Questions on a nanobody interface with an Imm33 domain-containing protein

The target is an immunity protein Imm33 domain-containing protein from Ornithinimicrobium; the sequence shown may be one domain of it. The binder is a nanobody. Residues are numbered sequentially along each chain shown, not by an antibody scheme.

Target sequence: MELDAARVARIYGSPLHLPDPSEMLGLAQDAREEAWPLNGLRHRPEGGACGWFVWAGEELSADPDFFRPVHVGHLATRCPSVLPYLGLAPGWRFLIAPGYEDVWCDPSLLSPVVRRW

Starting nanobody, the first parent sequence: EVQLVESGGGVVQPGGSLRLSCAASGSIFSISTMAWYRQAPGKQRELVALIYFGGGTDSADSVKGRFTISRVNAKDTVYLQMNSLRPEDTALYYCYMRNVFNPERPRYWGQGTLVTVSS

Structure prediction before any mutation:
Amino acid sequence: MELDAARVARIYGSPLHLPDPSEMLGLAQDAREEAWPLNGLRHRPEGGACGWFVWAGEELSADPDFFRPVHVGHLATRCPSVLPYLGLAPGWRFLIAPGYEDVWCDPSLLSPVVRRW
Amino acid sequence: EVQLVESGGGVVQPGGSLRLSCAASGSIFSISTMAWYRQAPGKQRELVALIYFGGGTDSADSVKGRFTISRVNAKDTVYLQMNSLRPEDTALYYCYMRNVFNPERPRYWGQGTLVTVSS
């Protein structure tokens, strides 16, 4: 993951932001290797969550049960093809399939939740 | 349906203590970040303390050392222990919950519980 993630981040101009192995991400129930295309987006990390959401297909569901928390390591067995992209910084997205790769930054994902102390 | 119900507010003298509780329904408590906000009359609602999904906490400088946020996931409940209360702590205290594993980050508010600190 680390070497491939560094290459992807460099190629697309993202800062490298590897998730901590102890962190969790949101995984859609139908997301698995070969359920192409695999789609991902990253929100800001939040205490114990690395910010990634990964799903199969193009549509993101508003169903509150669409995503489940899973450890980053679970993706290695479930969807190994997404691992090189998980080092992309918050605000980044990917859409991948055999012979197809789209990686881009979506600044709207970085809309702050303002906390004033 | 998610509901947050606060309790534990009341009238207390300066220097006293109160413990606020917020019970959540809807089965997403354990995957949510919880917080307490407060709003004094004529003032903006302000964050008092939060406790992340993963258990880390933070609090406003004005309450550090006096207020402690905690959670018990088995009870779907977050608490705010308030010690050394001052008149400026008088406010309506709101429970707040954010589902961390929904990318639209839905937010839920309780109705509030009143804390009055006066002699």

All structures here are modelled, and every effect on binding is a computed judgement from how a structure prediction model scored the interface, not a measurement.

The target site combines several surfaces. M24, L25, F53, F67 and P69 offer nonpolar contacts, G47 and G48 form a stretch with no side chains, E46 and D65 are acidic, and the chain end runs through V113, V114, R115, R116 and W117. In the starting model, the binder's CDR3 covers much of the nonpolar surface: F101 lies against M24, L25, A49 and P69, while P103 meets F53, L60 and F67. Binder R98 forms a salt bridge with target E46. CDR2 sits over the glycines, and L47, L50, D58 and A60 touch W117.

Each question below changes the current parent sequence. A variant replaces that parent only if it ranks better.

1. F101 is in the middle of CDR3. What happens if it becomes a smaller nonpolar residue, F101L? Result: the variant is predicted to weaken binding, and the parent sequence stays. F101 contacts target M24, L25, A49 and P69, but the model does not place L101 reliably. Leucine is still nonpolar, so the likely loss is the breadth of the aromatic ring.

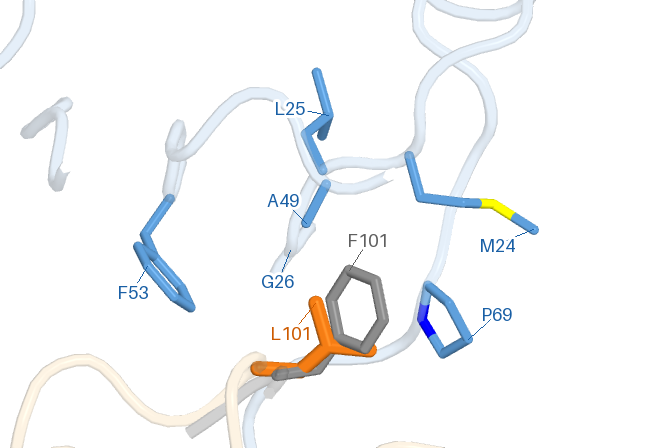
F101L beside target residues M24, L25, A49, F53 and P69, with the old side chain gray, the new one orange and the target's residues blue. The close-ups each come from a single predicted structure, whose polar contacts are dashed; the text counts only contacts that most of the models share.

2. What if the same CDR3 position becomes polar and its neighbor is trimmed, F101Q + N102A? Result: this variant ranks worse than the parent sequence, which is kept. F101 had its four nonpolar partners, whereas N102 made only slight contact with F53, A62 and P64. Neither new side chain has a dependable position. Polar glutamine is probably a poor match for the nonpolar surface, though the pair does not separate the two effects.

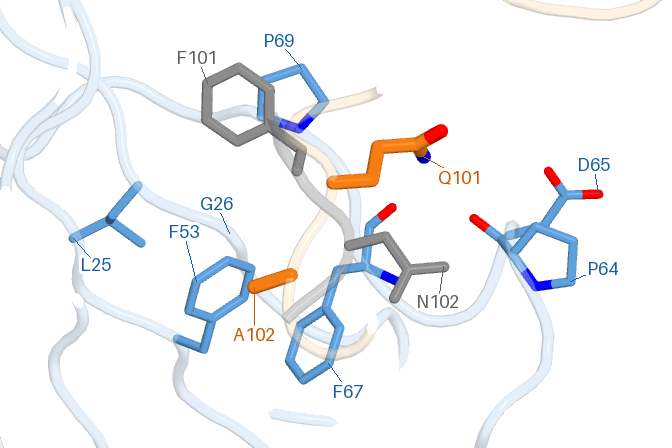
F101Q + N102A laid onto the parent pose, near target residues L25, F53, P64, F67 and P69.

3. F53 sits in CDR2, facing the target's glycine stretch. How does histidine do there, F53H? Result: predicted affinity falls, so F53 remains. The phenylalanine rests against target M24 and G48; the histidine's placement is too uncertain to read contacts from. A more polar ring may suit this nonpolar contact less well.

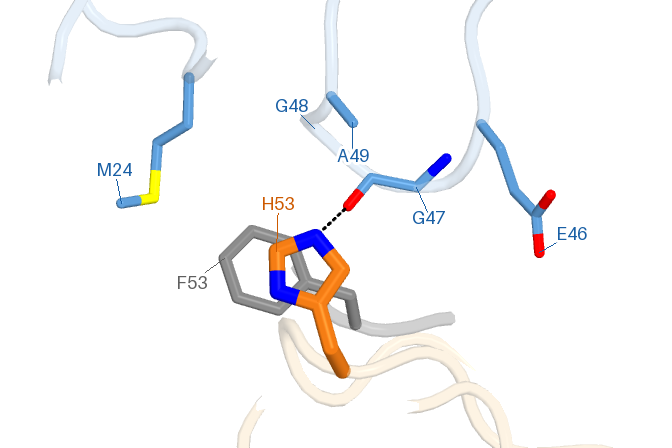
F53H near target residues M24, E46, G47, G48 and A49.

4. What do three substitutions do together, one in CDR2 and two in CDR3: F53W + F101R + R105P? Result: the variant is inferior by the score, and none of the three is carried forward. In the parent sequence, F53 touches M24 and G48, F101 fills its nonpolar site, and R105 lies against target H43. The model settles on no clear arrangement for the replacements. A charged arginine in place of F101 is a plausible problem, but the individual contributions cannot be separated.

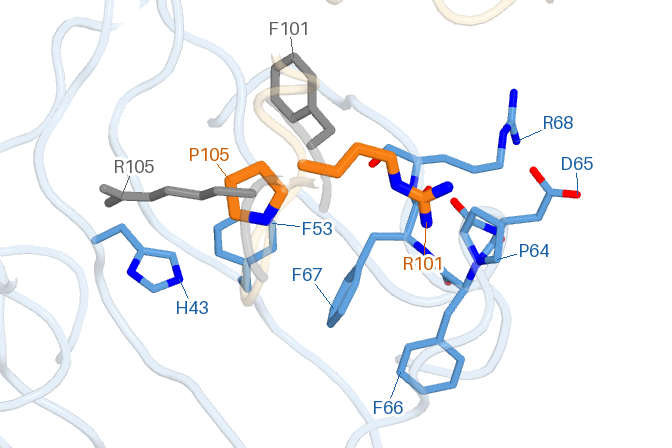
F101R + R105P from this variant, laid onto the parent pose near target residues H43, F53, P64, D65 and F67.

5. What if CDR1 and CDR2 change together, T33P + L50V + F53L? Result: binding is predicted to weaken, and the parent sequence is unchanged. T33 hydrogen-bonds to target E46, L50 touches W117, and F53 meets M24 and G48. All three new residues are poorly defined in the model. Proline's side chain cannot replace threonine's hydrogen bond, which may contribute, but no single substitution can be blamed.

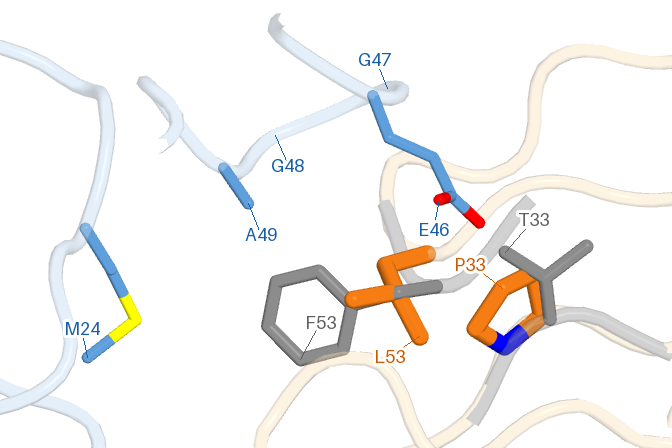
F53L + T33P from this variant, laid onto the parent pose near target residues M24, E46, G47, G48 and A49.

6. What if all three CDRs change at once, T33L + G54N + R107D? Result: this variant ranks better and becomes the new parent sequence, carrying all three substitutions. L33 gives up the hydrogen bond to E46 and meets target V114 instead. G54 had a backbone-to-backbone hydrogen bond with G47; N54 uses its side chain to hydrogen-bond to the G47 backbone and also rests against that residue. Position 107 has no steady target contact before or after, while P103 gains L41. Pairing leucine with valine is sensible nonpolar chemistry, but the gain belongs to the set.

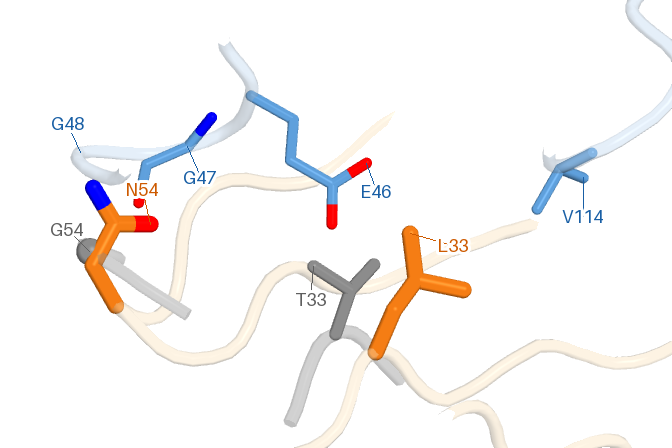
G54N + T33L near target residues E46, G47, G48 and V114.

7. P103 lies near the end of CDR3. Does a larger aromatic residue help, P103Y? Result: the variant is predicted to bind less well, and P103 stays. Y103 keeps the backbone hydrogen bond to target H43 and the contacts with F53, L60 and F67; it adds S61 but loses L41. Elsewhere, R105 gains a salt bridge with E46 and a hydrogen bond to the R44 backbone, while N54 no longer rests against G47. These mostly favorable contacts do not explain the lower rank.

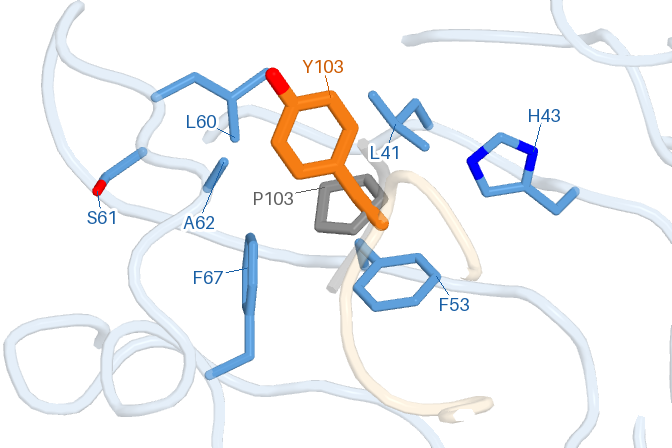
P103Y near target residues L41, H43, F53, L60 and F67.

8. What follows from F53S + D58E in CDR2 with D107L in CDR3? Result: predicted affinity falls by a large margin, and the parent sequence stands. F53 now touches G48 and A49, D58 lies against W117, and D107 has no steady partner. None of the replacements is placed with confidence. Serine is small and polar, so it may cover the site at position 53 poorly, but the effects remain tangled.

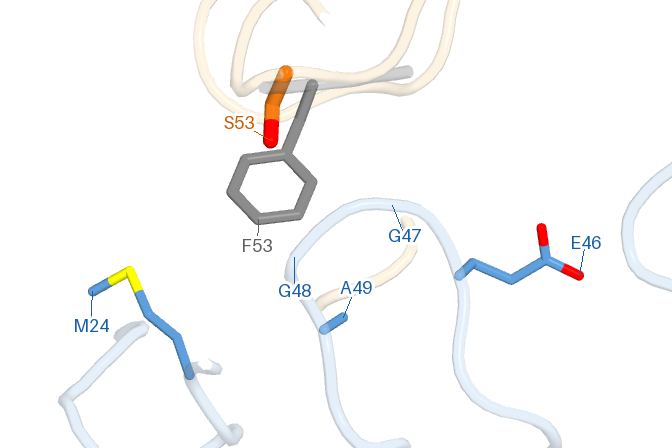
F53S from this variant, near target residues M24, E46, G47, G48 and A49.

9. Can CDR3 accept two seemingly mild replacements, R98K + F101I? Result: the variant ranks far worse, and both original residues remain. R98 pairs with target E46 and touches V113, while F101 holds its four-residue nonpolar site. K98 and I101 both lack a trustworthy position. Lysine keeps the positive charge and isoleucine stays nonpolar, so those broad properties alone do not seem sufficient, but the pair does not show which change costs more.

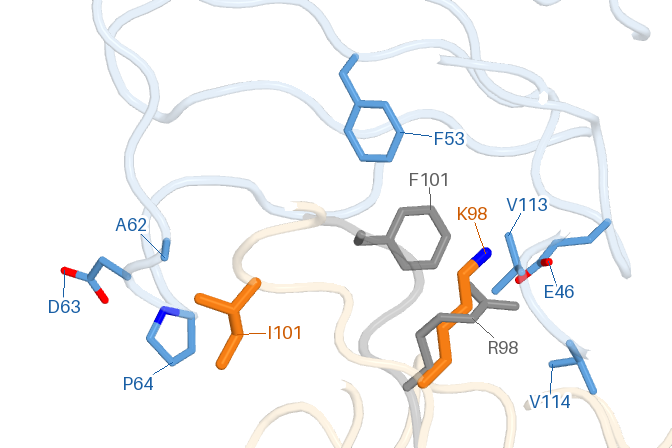
F101I + R98K laid onto the parent pose, near target residues E46, F53, P64, V113 and V114.

10. What if the CDR2 aromatic becomes a branched nonpolar residue, F53I? Result: this single substitution is predicted to strengthen binding, and I53 enters the parent sequence. It keeps the contact with G48 but loses A49. Nearby, N54 exchanges its side-chain hydrogen bond to the G47 backbone for a backbone-to-backbone one and also touches G48; P103 loses L41. A compact nonpolar side chain may be enough beside these glycines.

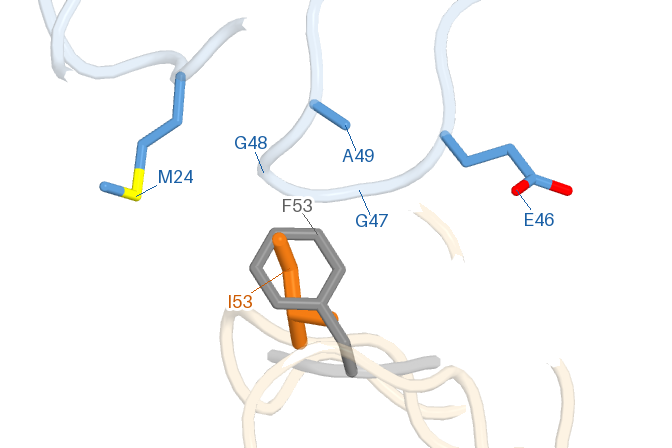
F53I near target residues M24, E46, G47, G48 and A49.

11. N54 is the next residue in CDR2. What does a long, charged side chain do there, N54R? Result: the variant is far inferior by the score, so N54 is retained. The asparagine rests against G47 and G48 and shares a backbone-to-backbone hydrogen bond with G47. The model gives no reliable position for R54. Its size and charge probably fit this close glycine contact poorly.

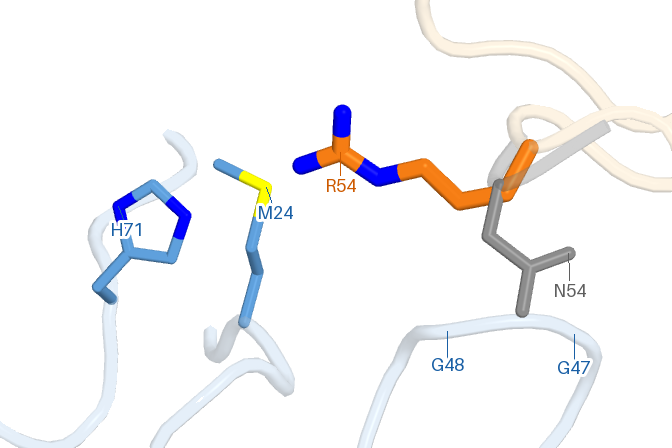
N54R near target residues M24, G47, G48 and H71.

12. What if two adjacent CDR2 residues change, Y52M + I53L? Result: the predicted rank is essentially level, and neither substitution is carried forward. M52 keeps G47, loses E46 and gains R116. L53 touches G47 rather than G48 and forms a backbone-to-backbone hydrogen bond with G47, while N54 loses its contacts with both glycines. L33 and L47 gain contacts with V114. Gains and losses may offset each other, with nonpolar character kept at position 53.

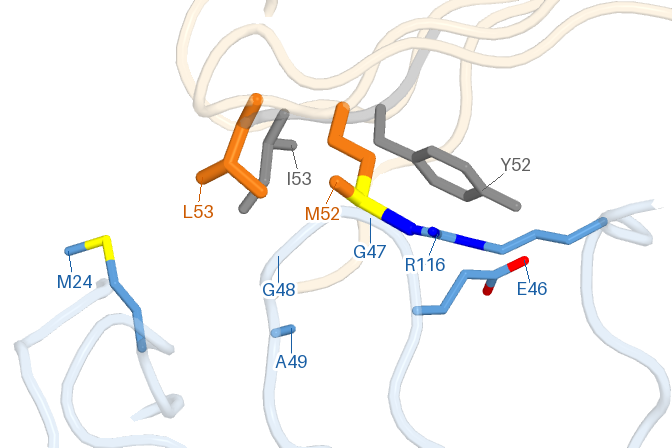
Y52M + I53L near target residues M24, E46, G47, G48 and R116.

13. How does CDR2 respond to two smaller side chains, N54S + D58A? Result: the variant ranks much worse, and the parent sequence holds. A58 still lies against W117, but S54 has only faint contact with G47 and G48, and the firmer N54 contacts are gone. Serine's shorter side chain may reach too little of this surface, though the paired test does not prove that position 54 causes the loss.

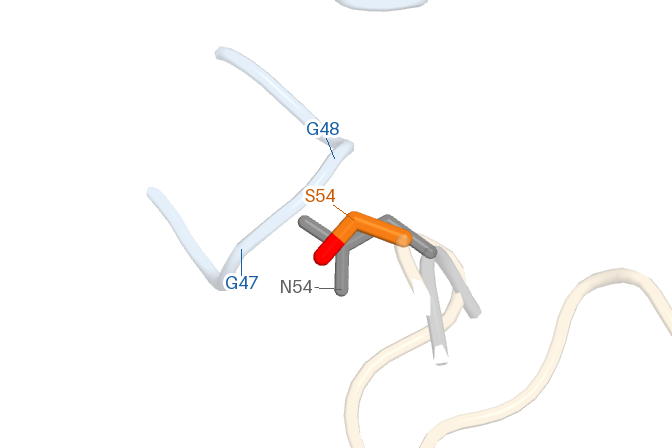
N54S from this variant, near target residues G47 and G48.

14. What if the CDR3 proline becomes small and polar, P103S? Result: binding is predicted to weaken, and P103 remains. S103 retains the backbone hydrogen bond to H43 and contact with F53 but loses L60 and F67. L33 regains V114, which does not rescue the rank. Serine likely offers too little nonpolar surface here.

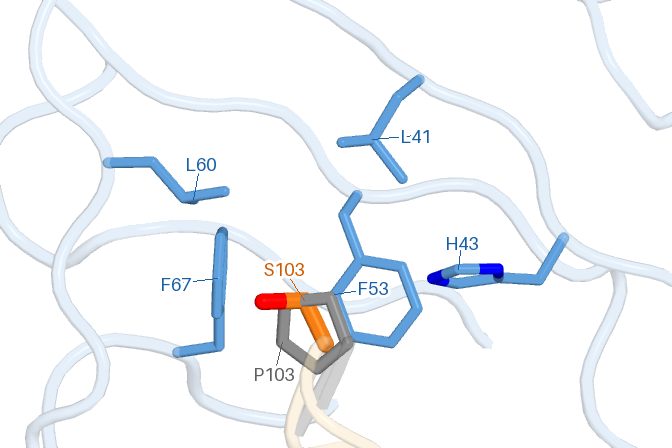
P103S near target residues L41, H43, F53, L60 and F67.

15. What if CDR2 gains a longer acid while CDR3 gains a positive charge, D58E + N99R? Result: the variant ranks far better, and both substitutions join the parent sequence. N99 had no steady target contact; R99 forms a salt bridge with D65 and a hydrogen bond to the P64 backbone. E58 loses D58's contact with W117. Contacts near the chain end also shift: Y37 meets R115 and R45 meets W117, while L47 and L50 leave W117. Opposite charges make R99 a plausible contributor, but the two substitutions were not tested apart.

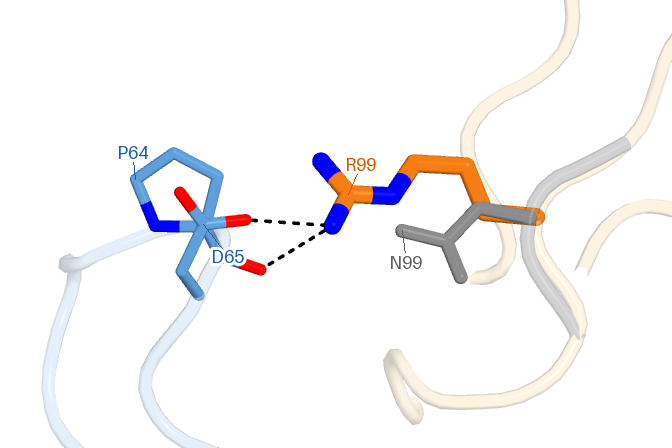
N99R from this variant, near target residues P64 and D65.

16. Finally, what if the CDR2 tyrosine becomes lysine, Y52K? Result: predicted affinity drops sharply, and Y52 stays. K52 keeps G47 but loses E46. Y37 also loses its contacts with R115, and R45 loses W117, although L47 gains V114 and W117. A flexible charged chain may be a poorer fit here than tyrosine's broad ring.

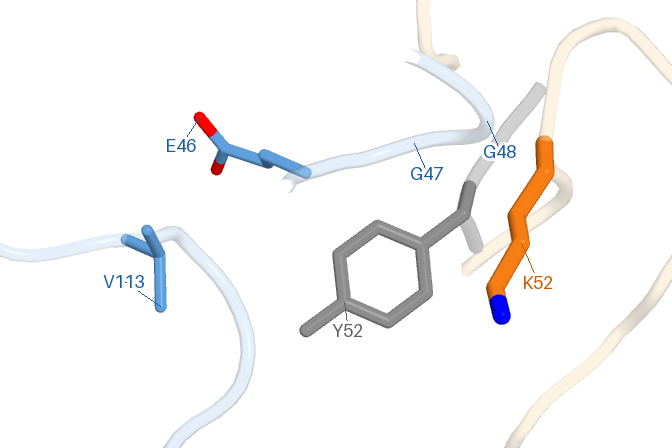
Y52K near target residues E46, G47, G48 and V113.

The final parent sequence is the variant from question 15, with T33L, G54N, R107D, F53I, D58E and N99R. It is predicted to bind far better than the starting nanobody, and its modelled interface is confident.

Final nanobody: EVQLVESGGGVVQPGGSLRLSCAASGSIFSISLMAWYRQAPGKQRELVALIYINGGTESADSVKGRFTISRVNAKDTVYLQMNSLRPEDTALYYCYMRRVFNPERPDYWGQGTLVTVSS

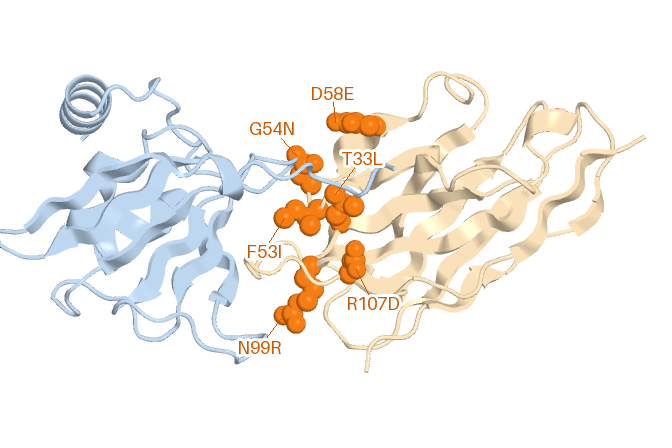
The whole final complex, with the target pale blue, the binder pale orange and the side chains that differ from the start shown as orange spheres.

What does this target want from a binder? The predictions favor a CDR3 built around F101, whose aromatic side chain covers M24, L25, A49 and P69. Every replacement tried there ranks worse, though only leucine was tested alone. P103 is also favored: both tyrosine and serine lower the rank, even with the backbone hydrogen bond to H43 intact.

Charge should match the target's acids. R98 pairs with E46, and R99 with D65. Keeping both is reasonable, but R98K and N99R were each tested with a partner, so their separate effects remain uncertain. D107 pairs with R115 in the final model, another contact whose own value is untested.

Over G47 and G48, the predictions favor a compact nonpolar residue at position 53. Isoleucine improves on phenylalanine, histidine does worse, and leucine is level when combined with Y52M. At position 54, asparagine suits the glycines; arginine is strongly disfavored, and serine does badly alongside D58A. At position 52, tyrosine is preferred to lysine, while methionine may be tolerated.

Near the chain end, L33 and L50 meet V114, and Y37, R45 and W109 meet W117. Nonpolar and aromatic contacts look suitable here, but these positions were never isolated. The main things to avoid are losing the ring at F101, replacing P103, and placing a long charged side chain against the glycines.